# Tuning a minibinder against a ubiquitin-like domain

A phenylalanine on one of the target's strands marked this site, flanked by two isoleucines and a nearby helix carrying both kinds of charge. The target was a ubiquitin-like domain-containing protein from Erythranthe guttata, and the binder had 80 residues. Nothing was measured experimentally; all structures and binding effects were computed predictions.

Target sequence: MAAAGAQRVKEEKSEIIILNIQYNETGGQKYSFSTFTDVPLKEIFRKFCNNQDLIYGSIRFMIDGDRIRETQTPRDLKLEDGDLIDAFNDQIGGGCW

Starting binder: SRAELMLKALKKFISDDDKEVYEKAKEVVKDPKDKKKIKEFNALSKANLEGKGISIQFDGTEDGNLIMSVTLDEEKLANQ

Folding the sequences together gives this model.
Amino acid sequence: MAAAGAQRVKEEKSEIIILNIQYNETGGQKYSFSTFTDVPLKEIFRKFCNNQDLIYGSIRFMIDGDRIRETQTPRDLKLEDGDLIDAFNDQIGGGCW
Amino acid sequence: SRAELMLKALKKFISDDDKEVYEKAKEVVKDPKDKKKIKEFNALSKANLEGKGISIQFDGTEDGNLIMSVTLDEEKLANQ
């Protein structure tokens, strides 16, 4: 009957989430990614940078004011569906001195 | 399964009218390492969804998982 479905429901729900990256403070463009919670966040960050023609090492990714390390996974950070990741240019000043 | 979870996530962004996109996505999630099918999906998705303000792409990870990127153009969506 229905008993087989109950054994995997919690694991399946916790295995995939949607995360949002916001980079451009003007316009408010959001870039959403669906990923499994055991996939290192670097995979999402690399794709985001490639899509925006950005150098991966030049972008700082943060959530709630804390810097995210590239080897961390959504599970490590206990991220929830719909969480927002802030992407900043890691260079200060934006120009020459 | 992970395939079913990813298809469910995709369904959140497309309508029932996007059957071709959904059917191609089913091929991708069955074998995330098949870069050819991923490229075919990405092209089909662009052709069918870009005009609606939706950009959906799959990409494979080094460990054989799949990620899906989605961009929504709120200006086009608001103008429907």

Each candidate was made from, and compared with, the parent sequence, meaning the best design up to that point. All substitutions were in the binder, and the residues they touched belong to the target.

## 1. Arg2 to Asp and Leu5 to Phe

In the binder's first helix, Arg2 lay against target Phe36 and formed a salt bridge with Asp38, while Leu5 touched Ile16. The pair was predicted to be a major setback. No reliable pose emerged. Charge repulsion at Asp38 or crowding by the new ring could have been responsible.

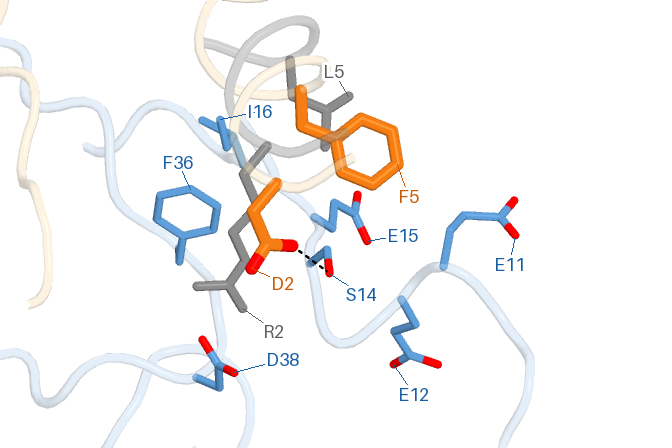
Arg2 to Asp and Leu5 to Phe near Ile16, Phe36 and Asp38, with old side chains gray, new ones orange and target residues blue. Here and below, any dashes link polar atoms that lie close in one sampled model; the description keeps to bonds found in a majority of the models.

## 2. Ile67 to Lys and Val70 to Ile

On the binder's second strand, Ile67 contacted target Thr35 and Ile44, and Val70 shared a backbone hydrogen bond with Ser32. In the prediction, this candidate bound far less tightly than the parent sequence. It could not be placed with confidence. Burying a charged lysine may have been costly, though neither substitution was isolated.

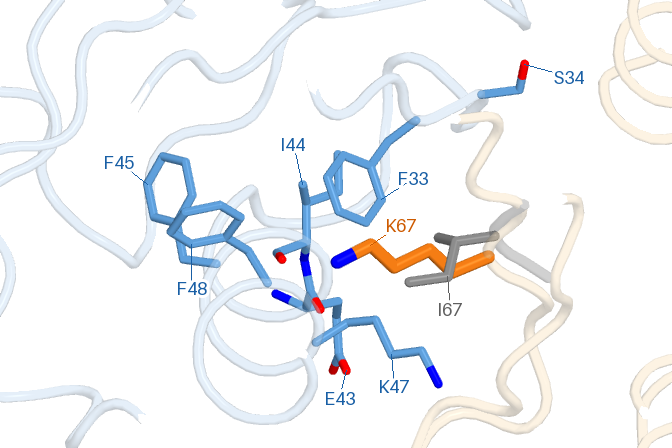
Ile67 to Lys, laid onto the earlier pose, near Phe33, Glu43 and Ile44.

## 3. Asn65 to Gly

Asn65, on the same strand, rested against target Val39. The substitution made a looser predicted binder. Glycine, lacking a side chain, lost that contact, and a new hydrogen bond from binder Arg2 to target Ser14 apparently did not compensate.

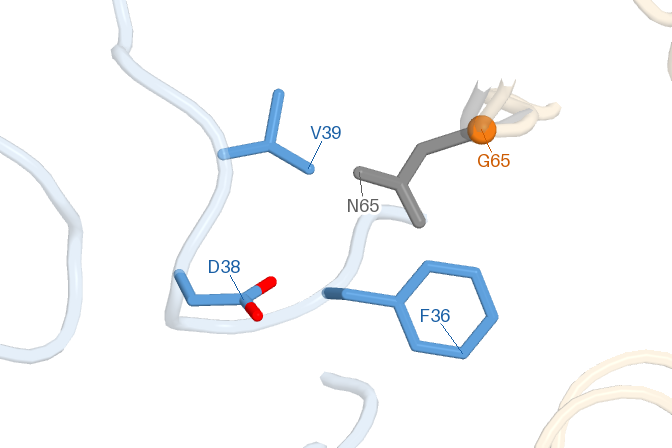
Asn65 to Gly near Phe36, Asp38 and Val39.

## 4. Phe13 to Gln and Thr71 to Val

Phe13, in the first helix, touched target Ile18, while Thr71, on the second strand, grazed Gln29, Lys30 and Tyr31. Predicted affinity was essentially neither gained nor lost, and the parent sequence stayed. Gln13 made no lasting contact, but Val71 settled against Tyr31, so one hydrophobic contact may have offset another.

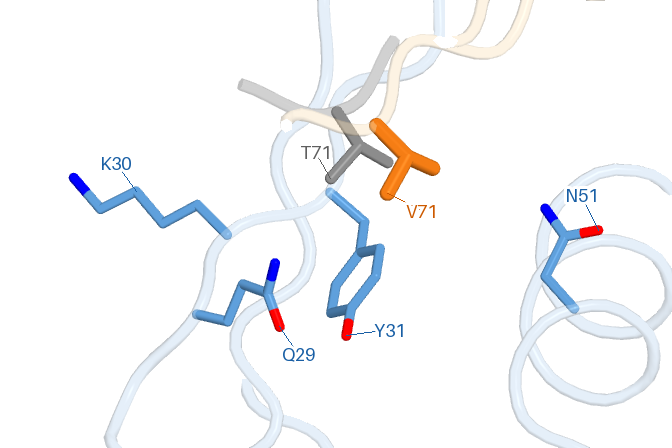
Thr71 to Val near Gln29, Lys30 and Tyr31.

## 5. Thr61 to Val and Glu62 to Asp

Thr61, on the first strand, leaned on target Glu43. Glu62, in the following loop, sat near that like charge but formed a salt bridge with Arg46. The modelled result was a large step backward. Val61 only brushed Glu43, Asp62 lost steady contact, and binder Asn65 left Val39, despite new bonds elsewhere. Aspartate may have been too short to reach Arg46.

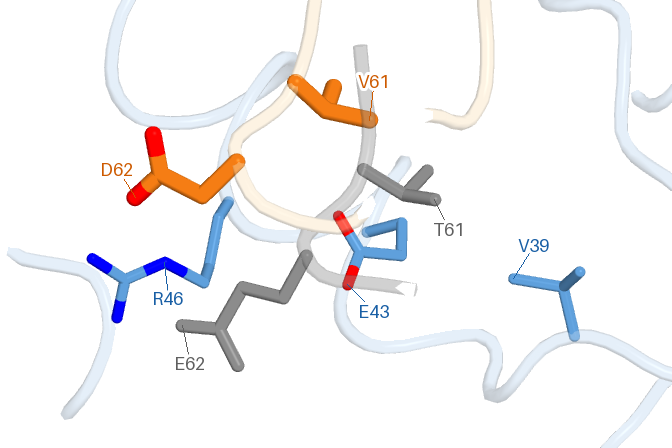
Thr61 to Val and Glu62 to Asp near Val39, Glu43 and Arg46.

## 6. Asn65 to Gly and Glu74 to Leu

Asn65 touched target Val39, whereas Glu74, in the fourth helix, had no regular partner. This candidate was predicted to bind more tightly and became the parent sequence. Gly65 again lost its contact, but Leu74 nestled against Gly28 and Gln29 and made a backbone hydrogen bond with Gly28. Binder Leu72 added a backbone bond to Lys30, Thr71 met Gln29, and Glu62 paired with Lys42. Since Gly65 alone had been unfavorable, leucine probably drove the gain by extending the strand pairing.

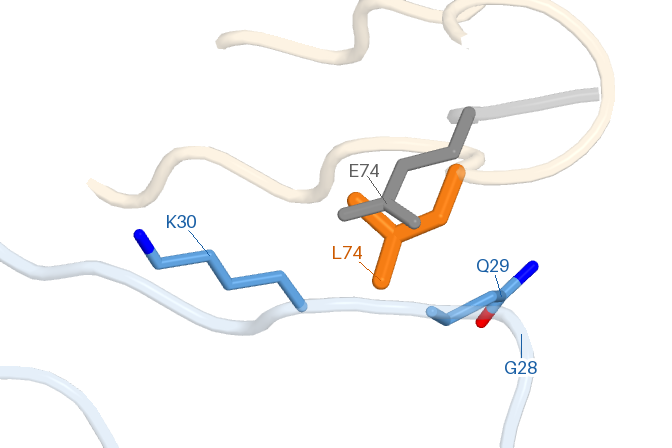
Glu74 to Leu near Gly28, Gln29 and Lys30.

## 7. Gln57 to Glu

Gln57, on the first strand, hydrogen-bonded to target Lys47. The substitution gave a tighter predicted binder and was carried forward. Glutamate kept the same reach but formed a salt bridge, which apparently outweighed lost packing at binder Ile67 and Val70.

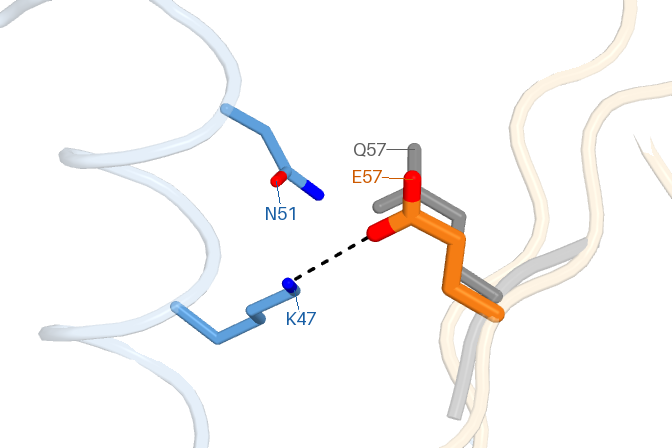
Gln57 to Glu near Lys47 and Asn51.

## 8. Glu57 to Arg

Glu57 held the salt bridge to target Lys47. With arginine there, much predicted affinity was lost. No dependable pose was found, plausibly because two positive charges now faced each other.

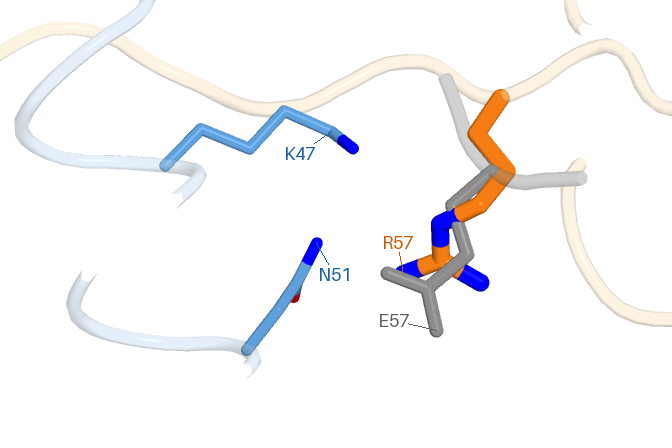
Glu57 to Arg near Lys47 and Asn51.

## 9. Thr71 to Arg

Thr71 now lay against target Gln29 and Tyr31. The substitution was computed to be a serious setback. Arg71 kept only Tyr31, the backbone bonds from binder Leu72 and Leu74 vanished, and Glu62 lost Arg46. A long, charged side chain may have pried apart strands that compact threonine or valine allowed to meet.

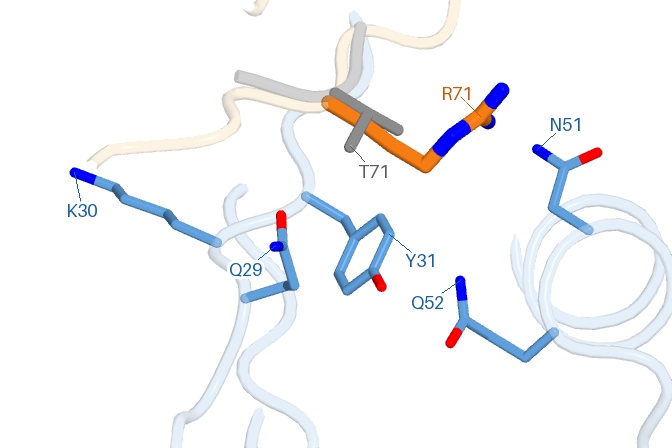
Thr71 to Arg near Gln29, Lys30 and Tyr31.

## 10. Leu74 to Ala

Leu74 covered target Gly28 and Lys30 and bonded to the Gly28 backbone. The alanine variant was expected to bind far less tightly than the parent sequence. The hydrogen bond survived but the packing did not, suggesting that leucine's nonpolar bulk mattered in itself.

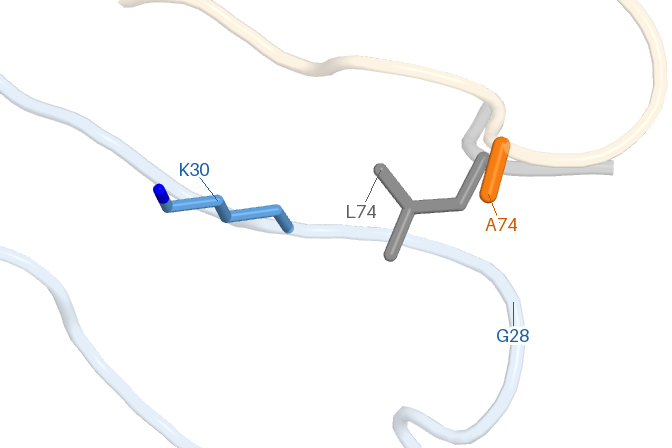
Leu74 to Ala near Gly28 and Lys30.

## 11. Arg2 to Gln

Arg2 formed salt bridges with target Glu15 and Asp38 while lying on Phe36. Glutamine made a much looser predicted binder. The pose became uncertain, probably because a shorter, neutral side chain could not hold either acid as arginine had.

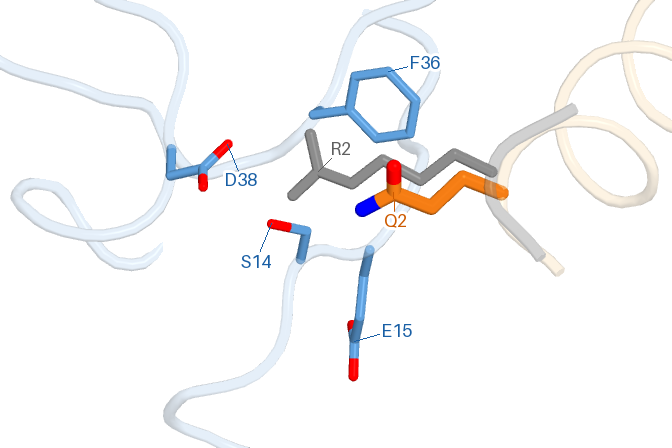
Arg2 to Gln near Glu15, Phe36 and Asp38.

## 12. Asp73 to Pro

Asp73, at the end of the second strand, just skimmed target Gly28. Proline cost a great deal of predicted affinity. It had no stable contact, and farther away binder Leu5 left Phe36 and Glu62 lost Glu43 and Arg46, although Met6 and Leu66 gained contacts. Local contacts did not explain this; proline's rigid backbone may have shifted the binder.

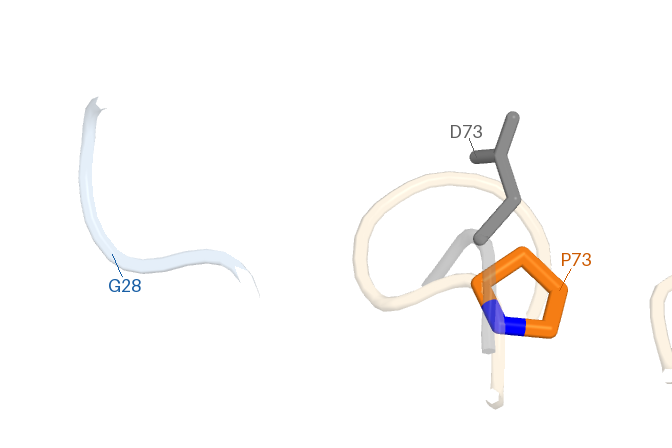
Asp73 to Pro near Gly28.

## 13. Leu5 to Ala and Leu72 to Arg

Leu5 touched target Ile16 and Phe36, while Leu72, on the second strand, lay on Lys30 and bonded to its backbone. Together the substitutions were a large predicted setback. Ala5 kept only Ile16, Arg72 traded Lys30 for a hydrogen bond to Ser32, and binder Leu74 came away from Gly28. Lost packing, repulsion from Lys30, or both could have outweighed the contacts gained elsewhere.

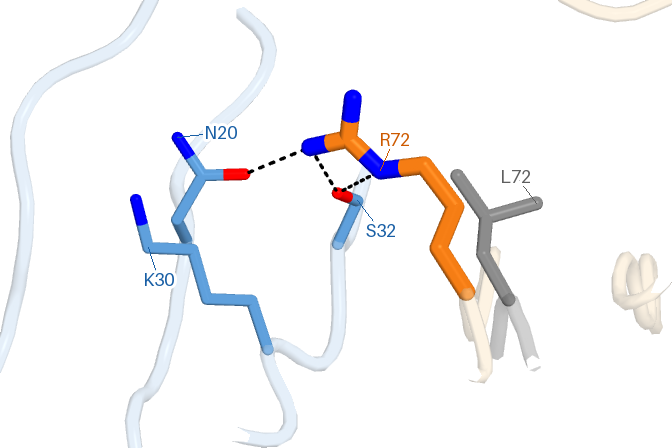
Leu72 to Arg near Asn20, Lys30 and Ser32.

## 14. Leu5 to Phe

Leu5 spanned target Ile16 and Phe36. Taken alone, the phenylalanine variant bound much less tightly in the model. Phe5 retained only Ile16, binder Phe13 left Ile18, and Glu62 lost Glu43 and Arg46, while Met6 and Leu66 found new contacts. The ring probably displaced the helix, so this position seemed to call for leucine's particular size.

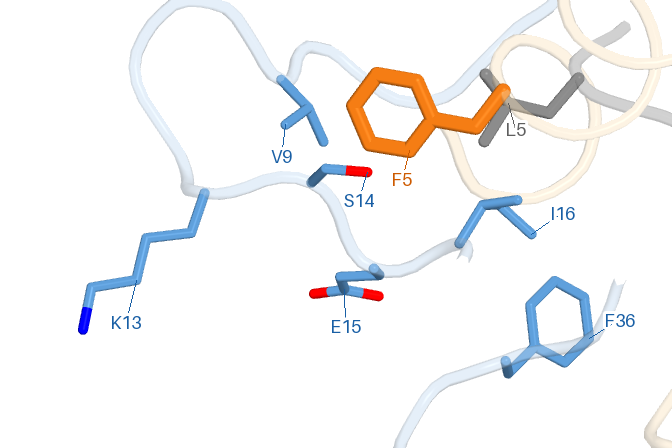
Leu5 to Phe near Glu15, Ile16 and Phe36.

## 15. Ile67 to Asn

Ile67 by now rested against target Glu43. Asparagine made the predicted binding far looser. As with lysine in candidate 2, no trustworthy pose appeared, suggesting that this position needed a nonpolar side chain suited to a strand.

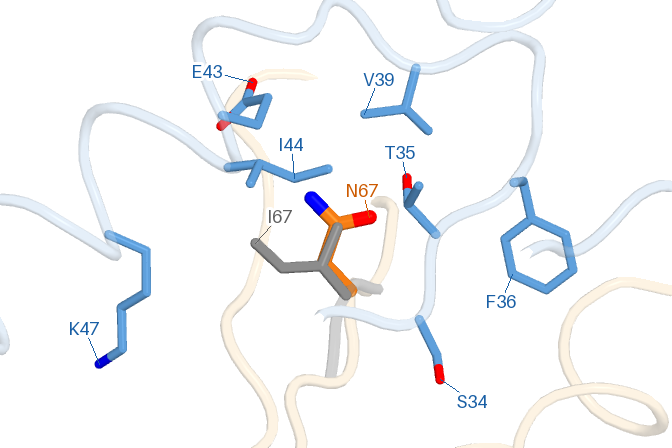
Ile67 to Asn, laid onto the earlier pose, near Thr35, Glu43 and Ile44.

## 16. Met68 to Leu

Met68, on the second strand, touched target Ser34 and bonded to its backbone. Predicted affinity hardly changed, and methionine was retained. Leucine preserved both contacts, so the exact shape of this nonpolar side chain seemed to matter little.

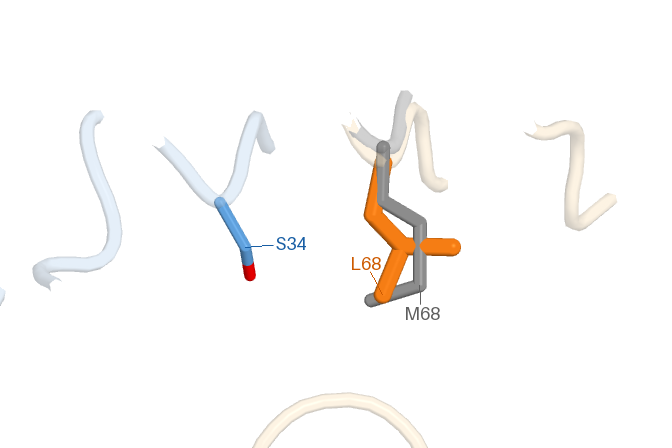
Met68 to Leu near Ser34.

## 17. Leu72 to Glu

Leu72 lay on target Lys30 and shared a backbone hydrogen bond with it. The substitution was a predicted improvement and became the parent sequence. Glu72 kept the bond but gave up the packing. A negative charge near lysine may have helped, though no salt bridge appeared to confirm that explanation.

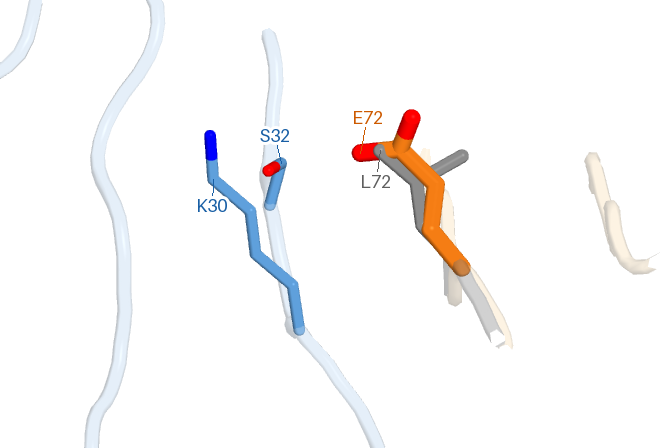
Leu72 to Glu near Lys30 and Ser32.

## What the predictions favored

Candidate 17 was the best design overall, carrying Gln57 to Glu, Asn65 to Gly, Leu72 to Glu and Glu74 to Leu. It was predicted to bind far better than the starting binder, with a confidently modelled interface.

Final binder: SRAELMLKALKKFISDDDKEVYEKAKEVVKDPKDKKKIKEFNALSKANLEGKGISIEFDGTEDGGLIMSVTEDLEKLANQ

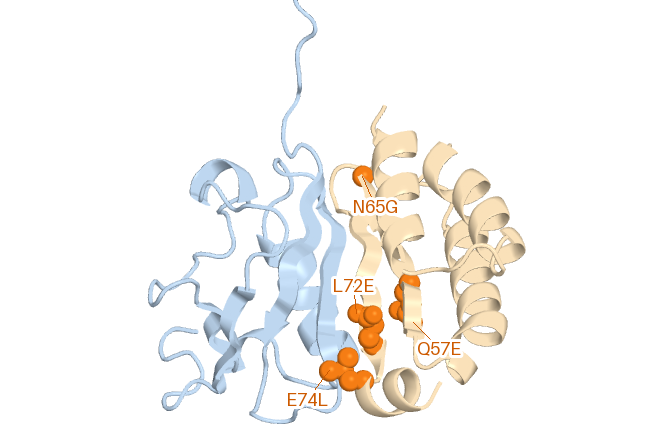
The final complex, with the target pale blue, the binder pale orange and side chains that differ from the start as orange spheres.

The predictions favored a binder strand paired along the target's edge, with backbone bonds from binder positions 68, 70, 72 and 74 to target Ser34, Ser32, Lys30 and Gly28. Along that stretch they preferred isoleucine at 67, a compact side chain at 71, glutamate at 72 and leucine at 74, while 68 accepted methionine or leucine. Gly65 was carried along without evidence that it helped.

In the first helix, the models favored Arg2 between target Glu15 and Asp38, and Leu5 beside Met6 over target Ile16 and Phe36. Facing the target's helix, they favored acids, with binder Glu57 and Asp59 at Lys47 and Glu62 at Lys42.

The changes to avoid, by these predictions, were arginine at 57 or 71, a polar residue at 67, proline at 73, a small residue at 74, removal of the positive charge at 2 and an aromatic ring at 5. Shortening 5 or 62 and placing arginine at 72 also looked unfavorable, though each was tested only alongside another substitution.